# Designing a nanobody against a peptidyl-prolyl cis-trans isomerase

The target is a peptidyl-prolyl cis-trans isomerase from Pseudomonadota.

Target sequence: MKPTPATPPTPSTPSTPSTSAAPERAPTVGRDSYLTLHYSLSDVDKTDYVSTFDLSPATLQMGSGQLAETLEACLIGMAAGERRVFELAAEDAFGPHNPRLIERIARSALPAEVELKVNSLIEFSSPDGAGDFAGFLRELTESSATFDFNHPLAGKPVRFEVHIIAIM

Starting nanobody, numbered sequentially along the chain: QLQLQESGPGLVKPSETLSLTCTVSGGSIIIDPSLWSWIRQPPGKGLEWIGHILGSSLAEYNPSLKNRVTISVDTSKNQFSLKLSSVTAADTAVYYCARLAGPGEGSSSRGQGTLVTVSS

Predicted complex (target, then binder):
């Protein structure tokens, strides 16, 4: 399931982009921009899940799927050199923990060769070869298996810090 | 296009540590917050999930293996690695690295696999 595109969080300052700031507008991040950036994703206590800040900057093609669409939405309109922190609620990051992504599947519907252990990740193939996906086995009975397909960060607010280095 | 390639010794002695590296090209482990995973298939058996890591630090492991397994990321080389300690013949398997995506998050990808034999 794709993350729902999120509205960028309101900045702590009331500034909006202004067309009157310069004779020509500096290039800004768009939906197809190729850019270099530093960023981090961290919990509310600023412990990093991911960070580039102690490494070389990353390159990112907007729209490639490398970065979640909700996080990309935060980047739209940023200028080179700009540094921002986004405090994202769960629904604006990886989404709420969604009980509809908890699925009960009959054991008779699973291939016999699949090894089922509770708290293991089990890979599923799409019937038409559209791709594979995975779910955590949370419960196992004689007749059924219950899988959780949520992203591990679903239901968690995140702090997203960004420093745009170059827009190319 | 994303490519994953396993590397490491194909033969490991009992009681030693199995060590494999997955090199990722056409994508970035640190940018892509998917589940960067190790999976294995023992001879004549089904696929067994070993564990995964999200980003560089949020790892989860198969409970039956968790006392013996570590997955880590080398972000400078865009690689992630598996260490499985105290191996026995039961750890003989084809080992795969994979990018496992949730529903609607694009396709999962898997490397070609590498056979690791545990033998004297």
């Amino acid at each position: 399931m794709k993350p729902t595109p999120a509205t960028p969080p309101t900045p702590s300052t009331p500034s909006t982009p202004s067309t009157s700031a310069a004779p020509e507008r500096a290039p800004t991040v768009g939906r197809d921009s190729y850019l270099t950036l530093h960023y981090s994703l961290s919990d509310v206590d600023k412990t990093d899940y991911v960070s580039t800040f102690d490494l070389s900057p990353a390159t990112l093609q907007m729209g490639s799927g490398q970065l979640a669409e909700t996080l990309e939405a935060c980047l739209i309109g940023m200028a080179a050199g700009e540094r921002r922190v986004f405090e994202l609620a769960a629904e604006d990051a990886f989404g709420p923990h969604n009980p509809r992504l908890i699925e009960r599947i009959a054991r008779s519907a699973l291939p016999a060769e699949v090894e089922l252990k509770v708290n293991s990740l089990i890979e599923f193939s799409s019937p038409d070869g559209a791709g594979d996906f995975a779910g955590f086995l949370r419960e196992l009975t004689e007749s059924s298996a219950t899988f959780d397909f949520n992203h591990p960060l679903a239901g968690k607010p995140v702090r997203f810090e960004v420093h745009i280095i170059a827009i190319m | 296009q994303l490519q994953l390639q396993e590397s490491g010794p194909g033969l490991v002695k009992p009681s030693e540590t199995l060590s494999l590296t997955c090199t990722v090209s056409g994508g970035s482990i640190i940018i892509d917050p998917s589940l960067w995973s190790w999976i294995r298939q023992p001879p004549g058996k089904g696929l067994e999930w070993i564990g995964h890591i999200l980003g560089s630090s949020l790892a989860e492991y198969n409970p039956s293996l968790k006392n013996r397994v570590t997955i880590s990321v080398d972000t400078s080389k865009n690689q992630f690695s598996l260490k499985l300690s105290s191996v026995t013949a039961a750890d003989t398997a084809v080992y795969y690295c994979a990018r496992l995506a949730g529903p609607g998050e694009g396709s999962s990808s898997r490397g070609q696999g590498t056979l690791v034999t545990v033998s004297s």

All structures and binding effects here are computed predictions, not laboratory measurements.

## CDR1 and CDR3

Problem 1. Is the P33F/G106P variant predicted to bind more or less avidly than the starting design?

Solution. More avidly, by prediction, and it becomes the best design so far. The starting nanobody has no reliable placement on the target. Now F33, in CDR1, rests against target L41, V50 and F94, and its backbone hydrogen-bonds to target H151. P106, in CDR3, only grazes target D132. The aromatic ring plausibly anchors the binder on a hydrophobic patch, though neither substitution is tested alone.

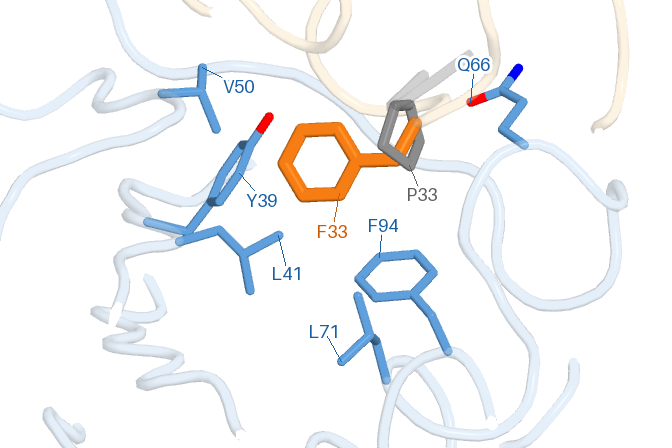
P33F near target L41, V50 and F94, with the old side chain gray, the new one orange and target residues blue. The close-ups each come from a single predicted structure, whose polar contacts are dashed; the description keeps to bonds found in a majority of the models.

## CDR2 and the strand around target Y49

Problem 2. Does S56T make the binder bind better in the model?

Solution. Yes, predicted binding goes up, and T56 is kept. Serine only brushes target Y49, V50 and S51, whereas threonine hydrogen-bonds to the Y49 backbone through both its side chain and its backbone. Its branched shape may favor strand pairing. Binder L47 also gains backbone bonds with target E113 and E115, while binder F33 loses its bond to H151.

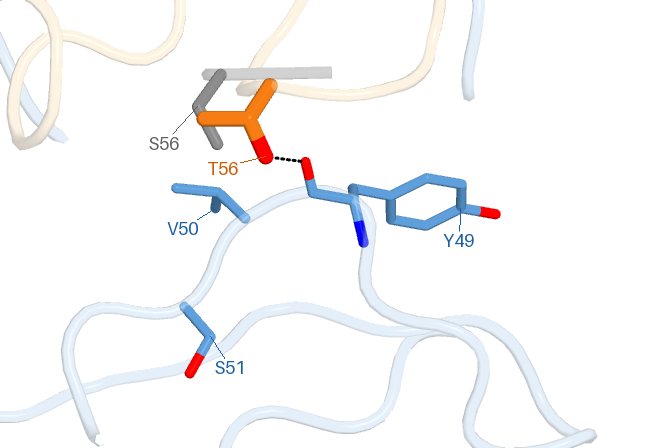
S56T beside target Y49, V50 and S51.

Problem 3. Suppose the budget covers only variants predicted to improve binding. Does L58E qualify?

Solution. It doesn't; predicted binding falls sharply, so L58 stays. Leucine lies against target Y49 and L153, while glutamate finds no lasting partner, and the backbone pairings of binder T56 and L47 disappear. A charged group probably suits this greasy surface poorly.

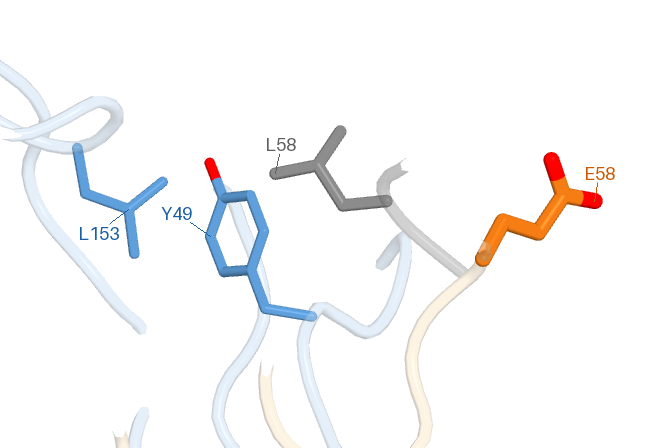
L58E with target Y49 and L153.

## CDR3 near target E123 and D132

Problem 4. How does S108G affect modelled recognition of the target?

Solution. Predicted recognition looks essentially the same, and S108 stays. Glycine gives up serine's hydrogen bond to target E123 and its contact with D132. Gains elsewhere, including a backbone bond between binder G104 and target A134, may offset the loss.

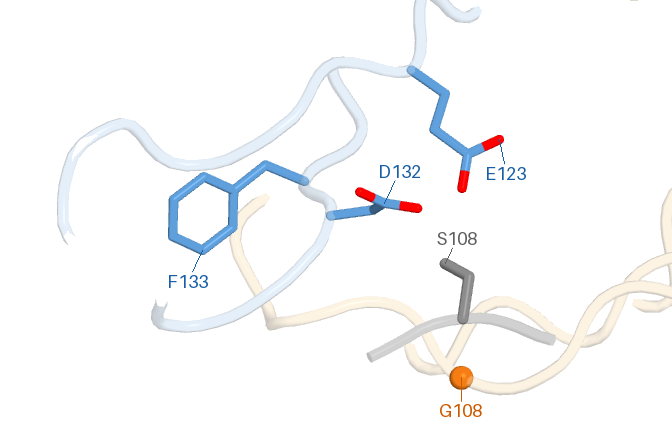
S108G near target E123, D132 and F133.

Problem 5. Is S108T expected to bind more or less avidly than the best design so far?

Solution. About equally avidly in the model, so it is not adopted. Threonine retains a hydroxyl yet holds neither of serine's contacts with target E123 and D132. Together with the glycine step, this suggests those contacts contribute little.

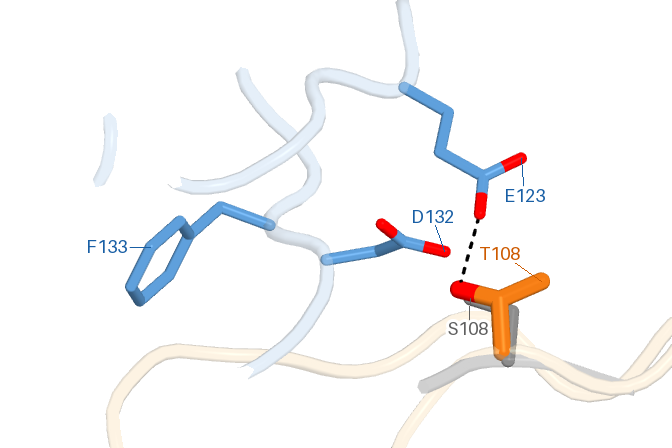
S108T near target E123, D132 and F133.

## CDR1 around target Y39

Problem 6. Does I31N improve predicted binding?

Solution. No, it is predicted to bind worse, and I31 stays. Isoleucine nestles among target Y39, A58, L60 and Q66. Asparagine still touches Q66 but trades the other packing for hydrogen bonds to target Y39 and the T59 backbone. These apparently fail to repay the lost hydrophobic contact, perhaps because an amide bonds just as well to water.

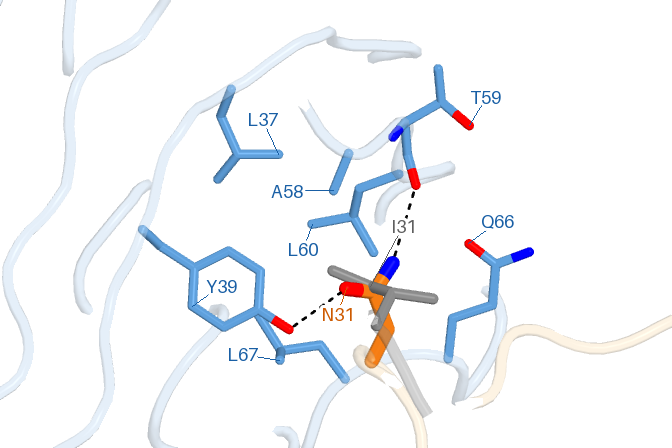
I31N among target Y39, A58, T59, L60 and Q66.

Problem 7. If only predicted gains earn a place, does I30T qualify?

Solution. It doesn't; computed binding goes down, and I30 stays. Threonine preserves the backbone hydrogen bond to target Y39 but loses isoleucine's packing against target V50 and T52. Both side chains are branched, so the larger nonpolar surface of isoleucine is probably what matters.

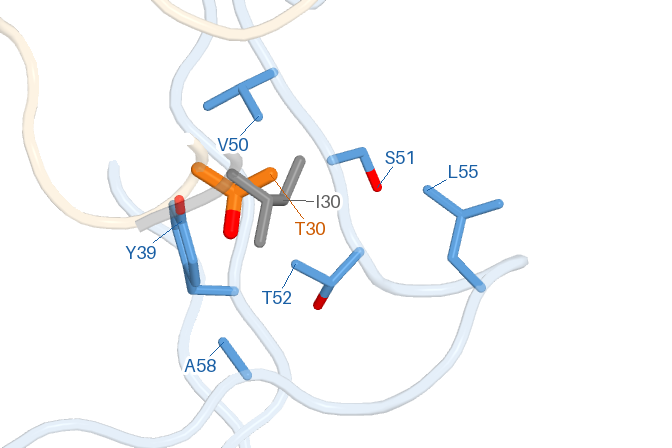
I30T with target Y39, V50 and T52.

## CDR2 with the neighboring loops

Problem 8. What does L35K/S57P/S107T do to modelled recognition?

Solution. Predicted recognition suffers badly, and the variant is dropped. Beforehand, binder L35 skims target L121 and P152, binder S57 hydrogen-bonds to the backbone of target D48 and Y49, and binder S107 touches target G131. Afterward, the model cannot place the binder reliably. Proline lacks the backbone NH used in strand pairing, and lysine brings charge to a nonpolar spot, but the blame cannot be assigned to one substitution.

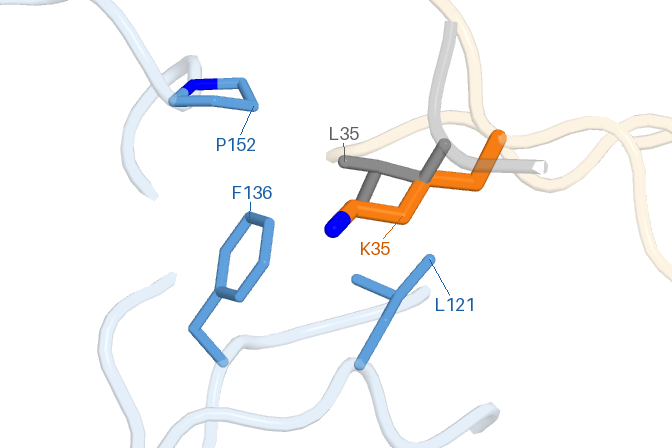
L35K near target L121, F136 and P152.

Problem 9. Does the model have S57E binding more or less avidly than the best design so far?

Solution. Less avidly, by prediction, so it is set aside. Glutamate keeps the backbone pairing with target Y49 and leans on that residue, but loses serine's side-chain bonds to the target backbone at D48 and Y49. A negative charge beside target D48 may add to the cost.

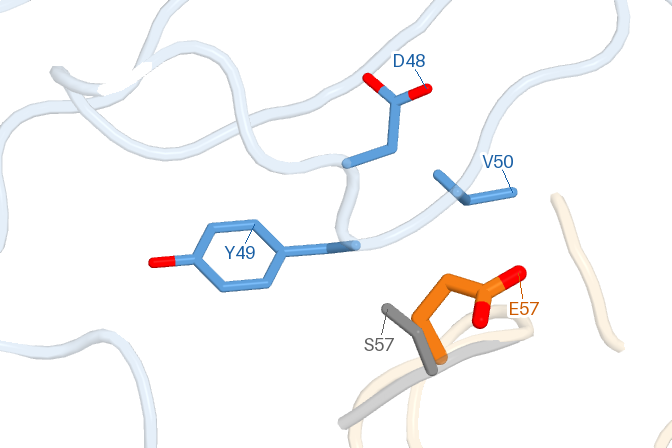
S57E beside target D48, Y49 and V50.

Problem 10. Is F33P/L54E/S107N predicted to make the binder bind better?

Solution. No, predicted binding is far worse, and none of these is kept. In the best design so far, F33 contacts target L41, Y49, V50, F94 and L153, binder L54 lies on target P152 and L153, and binder S107 meets target G131. The variant has no dependable bound arrangement. Stripping hydrophobic side chains from both CDR1 and CDR2 is a likely cause, though the individual effects are unknown.

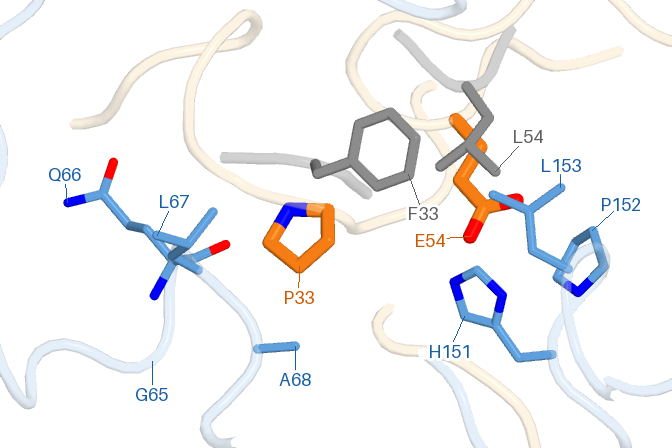
F33P and L54E, with the variant laid onto the earlier design's pose, near target Q66, L67, H151, P152 and L153.

Problem 11. On a budget reserved for predicted improvements, does S28K/S57N qualify?

Solution. It doesn't; expected binding drops steeply, and the pair is discarded. In CDR1, S28 only grazes target Q66, while K28 hydrogen-bonds to target T59. Binder N57 keeps the backbone pairing with target Y49 but lacks serine's side-chain bonds. Binder I31 also loses target A58, and binder F33 loses target Y49 and L153. This looser CDR1 packing may explain the drop, and either substitution could cause it.

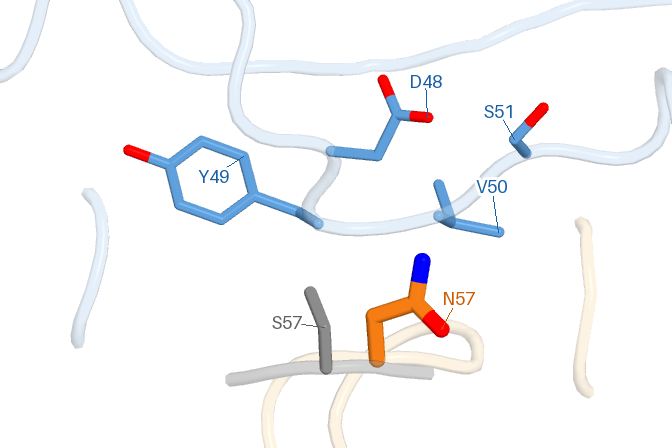
S57N beside target D48, Y49, V50 and S51.

## CDR3 near target F136 and F149

Problem 12. What effect does P103V have on modelled recognition?

Solution. Predicted recognition improves, making this the best design so far. Proline touches target F149 and N150, whereas valine reaches target L121, G135, F136, F149 and P152. Although binder L100 loses its contact with L121, valine appears to fill this largely hydrophobic patch more completely.

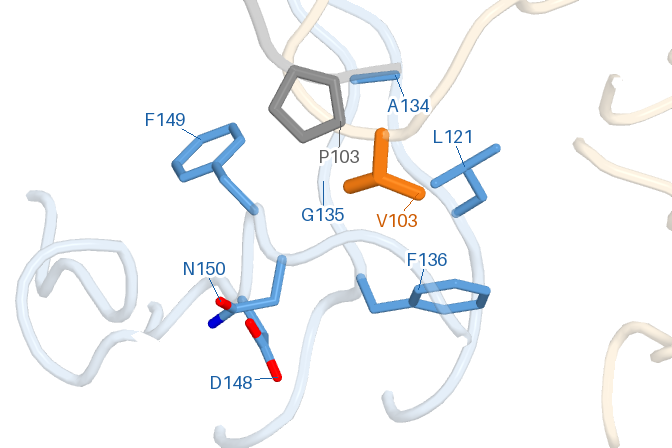
P103V, with the old binder laid onto the new pose, near target L121, G135, F136, F149 and N150.

## Across the CDR loops

Problem 13. Should we expect I31F/G55R/G104L to bind more or less avidly than the best design so far?

Solution. Far less avidly, the model predicts, so it is dropped. Before the change, binder I31 fits among target Y39, A58, L60 and Q66, binder G55 brushes target Y49 and V50, and binder G104 pairs with the backbone of target A134. The variant cannot be placed with confidence. Every substitution adds bulk, and replacing glycines restricts the backbone, so crowding or loop strain is plausible.

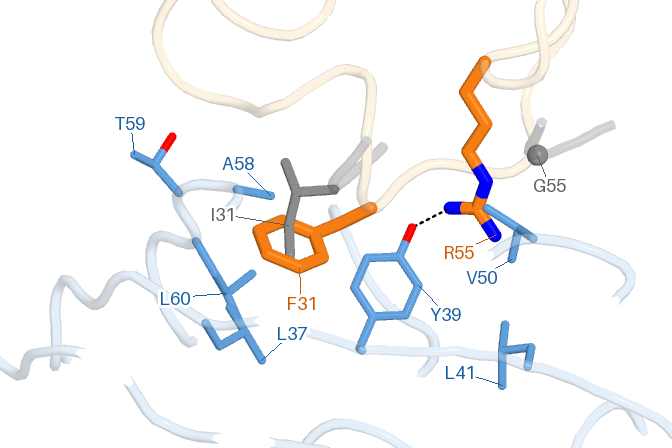
I31F and G55R near target Y39, V50, A58 and L60.

Problem 14. Does S57K/A59P/V103F raise predicted binding?

Solution. Yes, predicted binding goes up, and all three are carried forward. In place of serine's side-chain hydrogen bonds, binder K57 lies against target D48 and Y49 and pairs with the Y49 backbone. Its positive charge may suit D48. Binder F103 covers target L121, F136, F149 and P152, as valine does, with a larger ring but without touching G135. Position 59 in CDR2 has no lasting contact before or after. Elsewhere, binder R110 gains a salt bridge with target D132. No substitution can be credited separately.

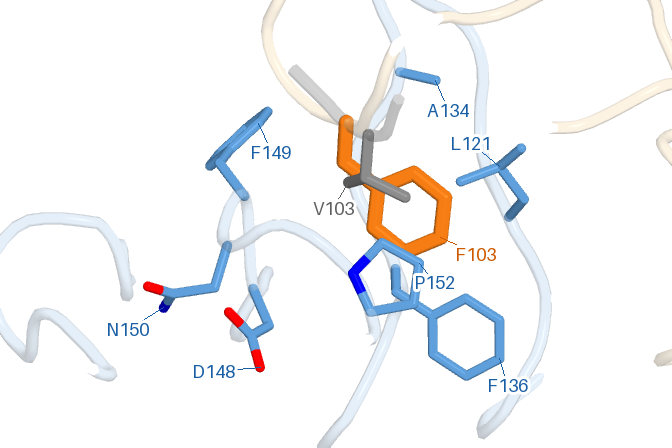
V103F among target L121, F136, F149 and P152.

Problem 15. With funds only for predicted gains, does F33I/G55E make the cut?

Solution. It doesn't; modelled binding falls a long way, so F33 and G55 stay. Of the target residues that phenylalanine spans, isoleucine retains only F94. Binder E55 presses on target V50, which glycine merely brushes, and neighboring binder T56 loses its backbone pairing with target Y49. Both a smaller anchor and a disturbed strand may contribute.

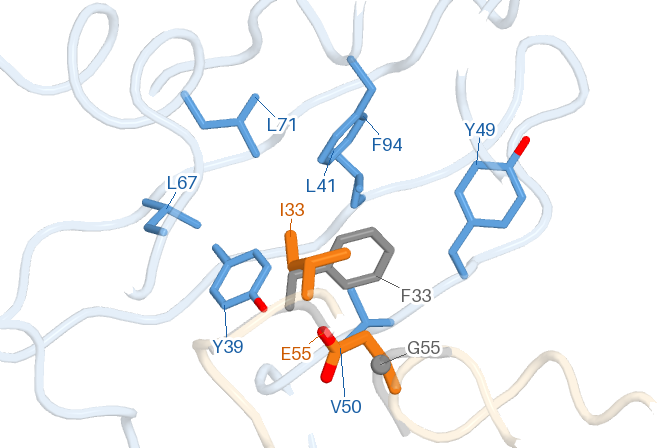
F33I and G55E near target L41, Y49, V50 and F94.

Problem 16. How does I31L change modelled recognition of the target?

Solution. Predicted recognition is essentially unchanged, and I31 stays. Leucine keeps isoleucine's contacts with target Y39, L60 and Q66 and adds A58. The site seems to accept either aliphatic shape at this size.

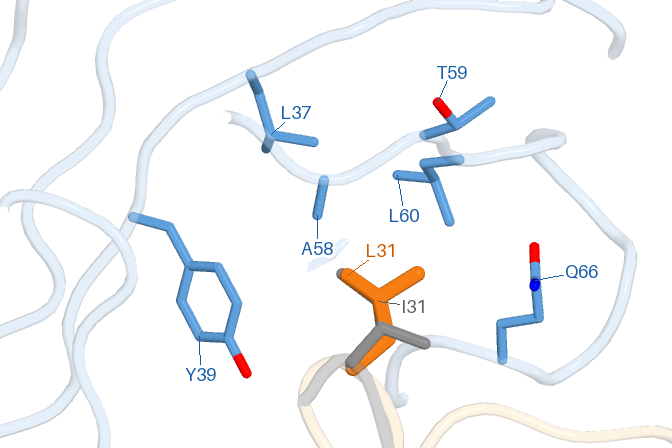
I31L among target Y39, A58, L60 and Q66.

## The whole interface

The best design overall comes from step 14 and carries P33F/S56T/S57K/A59P/P103F/G106P. It is predicted to bind far better than the start, with a confidently modelled interface.

Final sequence: QLQLQESGPGLVKPSETLSLTCTVSGGSIIIDFSLWSWIRQPPGKGLEWIGHILGTKLPEYNPSLKNRVTISVDTSKNQFSLKLSSVTAADTAVYYCARLAGFGEPSSSRGQGTLVTVSS

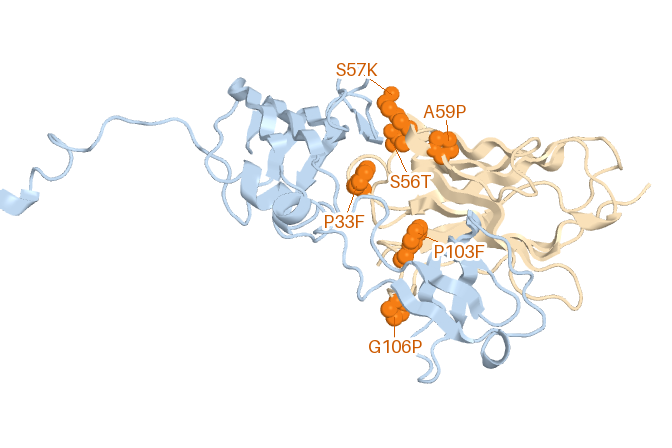
The final complex, with the target pale blue, the binder pale orange and side chains that differ from the start as orange spheres.

The predictions favor a hydrophobic CDR1: isoleucine at binder position 30, isoleucine or leucine at 31 against target Y39 and L60, and phenylalanine at 33 across target L41, V50 and F94. In CDR3, they favor a hydrophobic side chain at 103 facing target L121, F136, F149 and P152. Valine helps there alone, and phenylalanine belongs to the best combination.

In CDR2, they favor backbone pairing with target Y49, using threonine at 56 and, in the best combination, lysine at 57, flanked by leucines at 54 and 58. Binder position 108 appears to matter little.

They disfavor polar replacements at binder positions 30 and 31, and glutamate at 57 or 58. Combined substitutions also warn, less directly, against replacing binder F33 or L54, putting proline or asparagine at 57, and enlarging G55 or G104.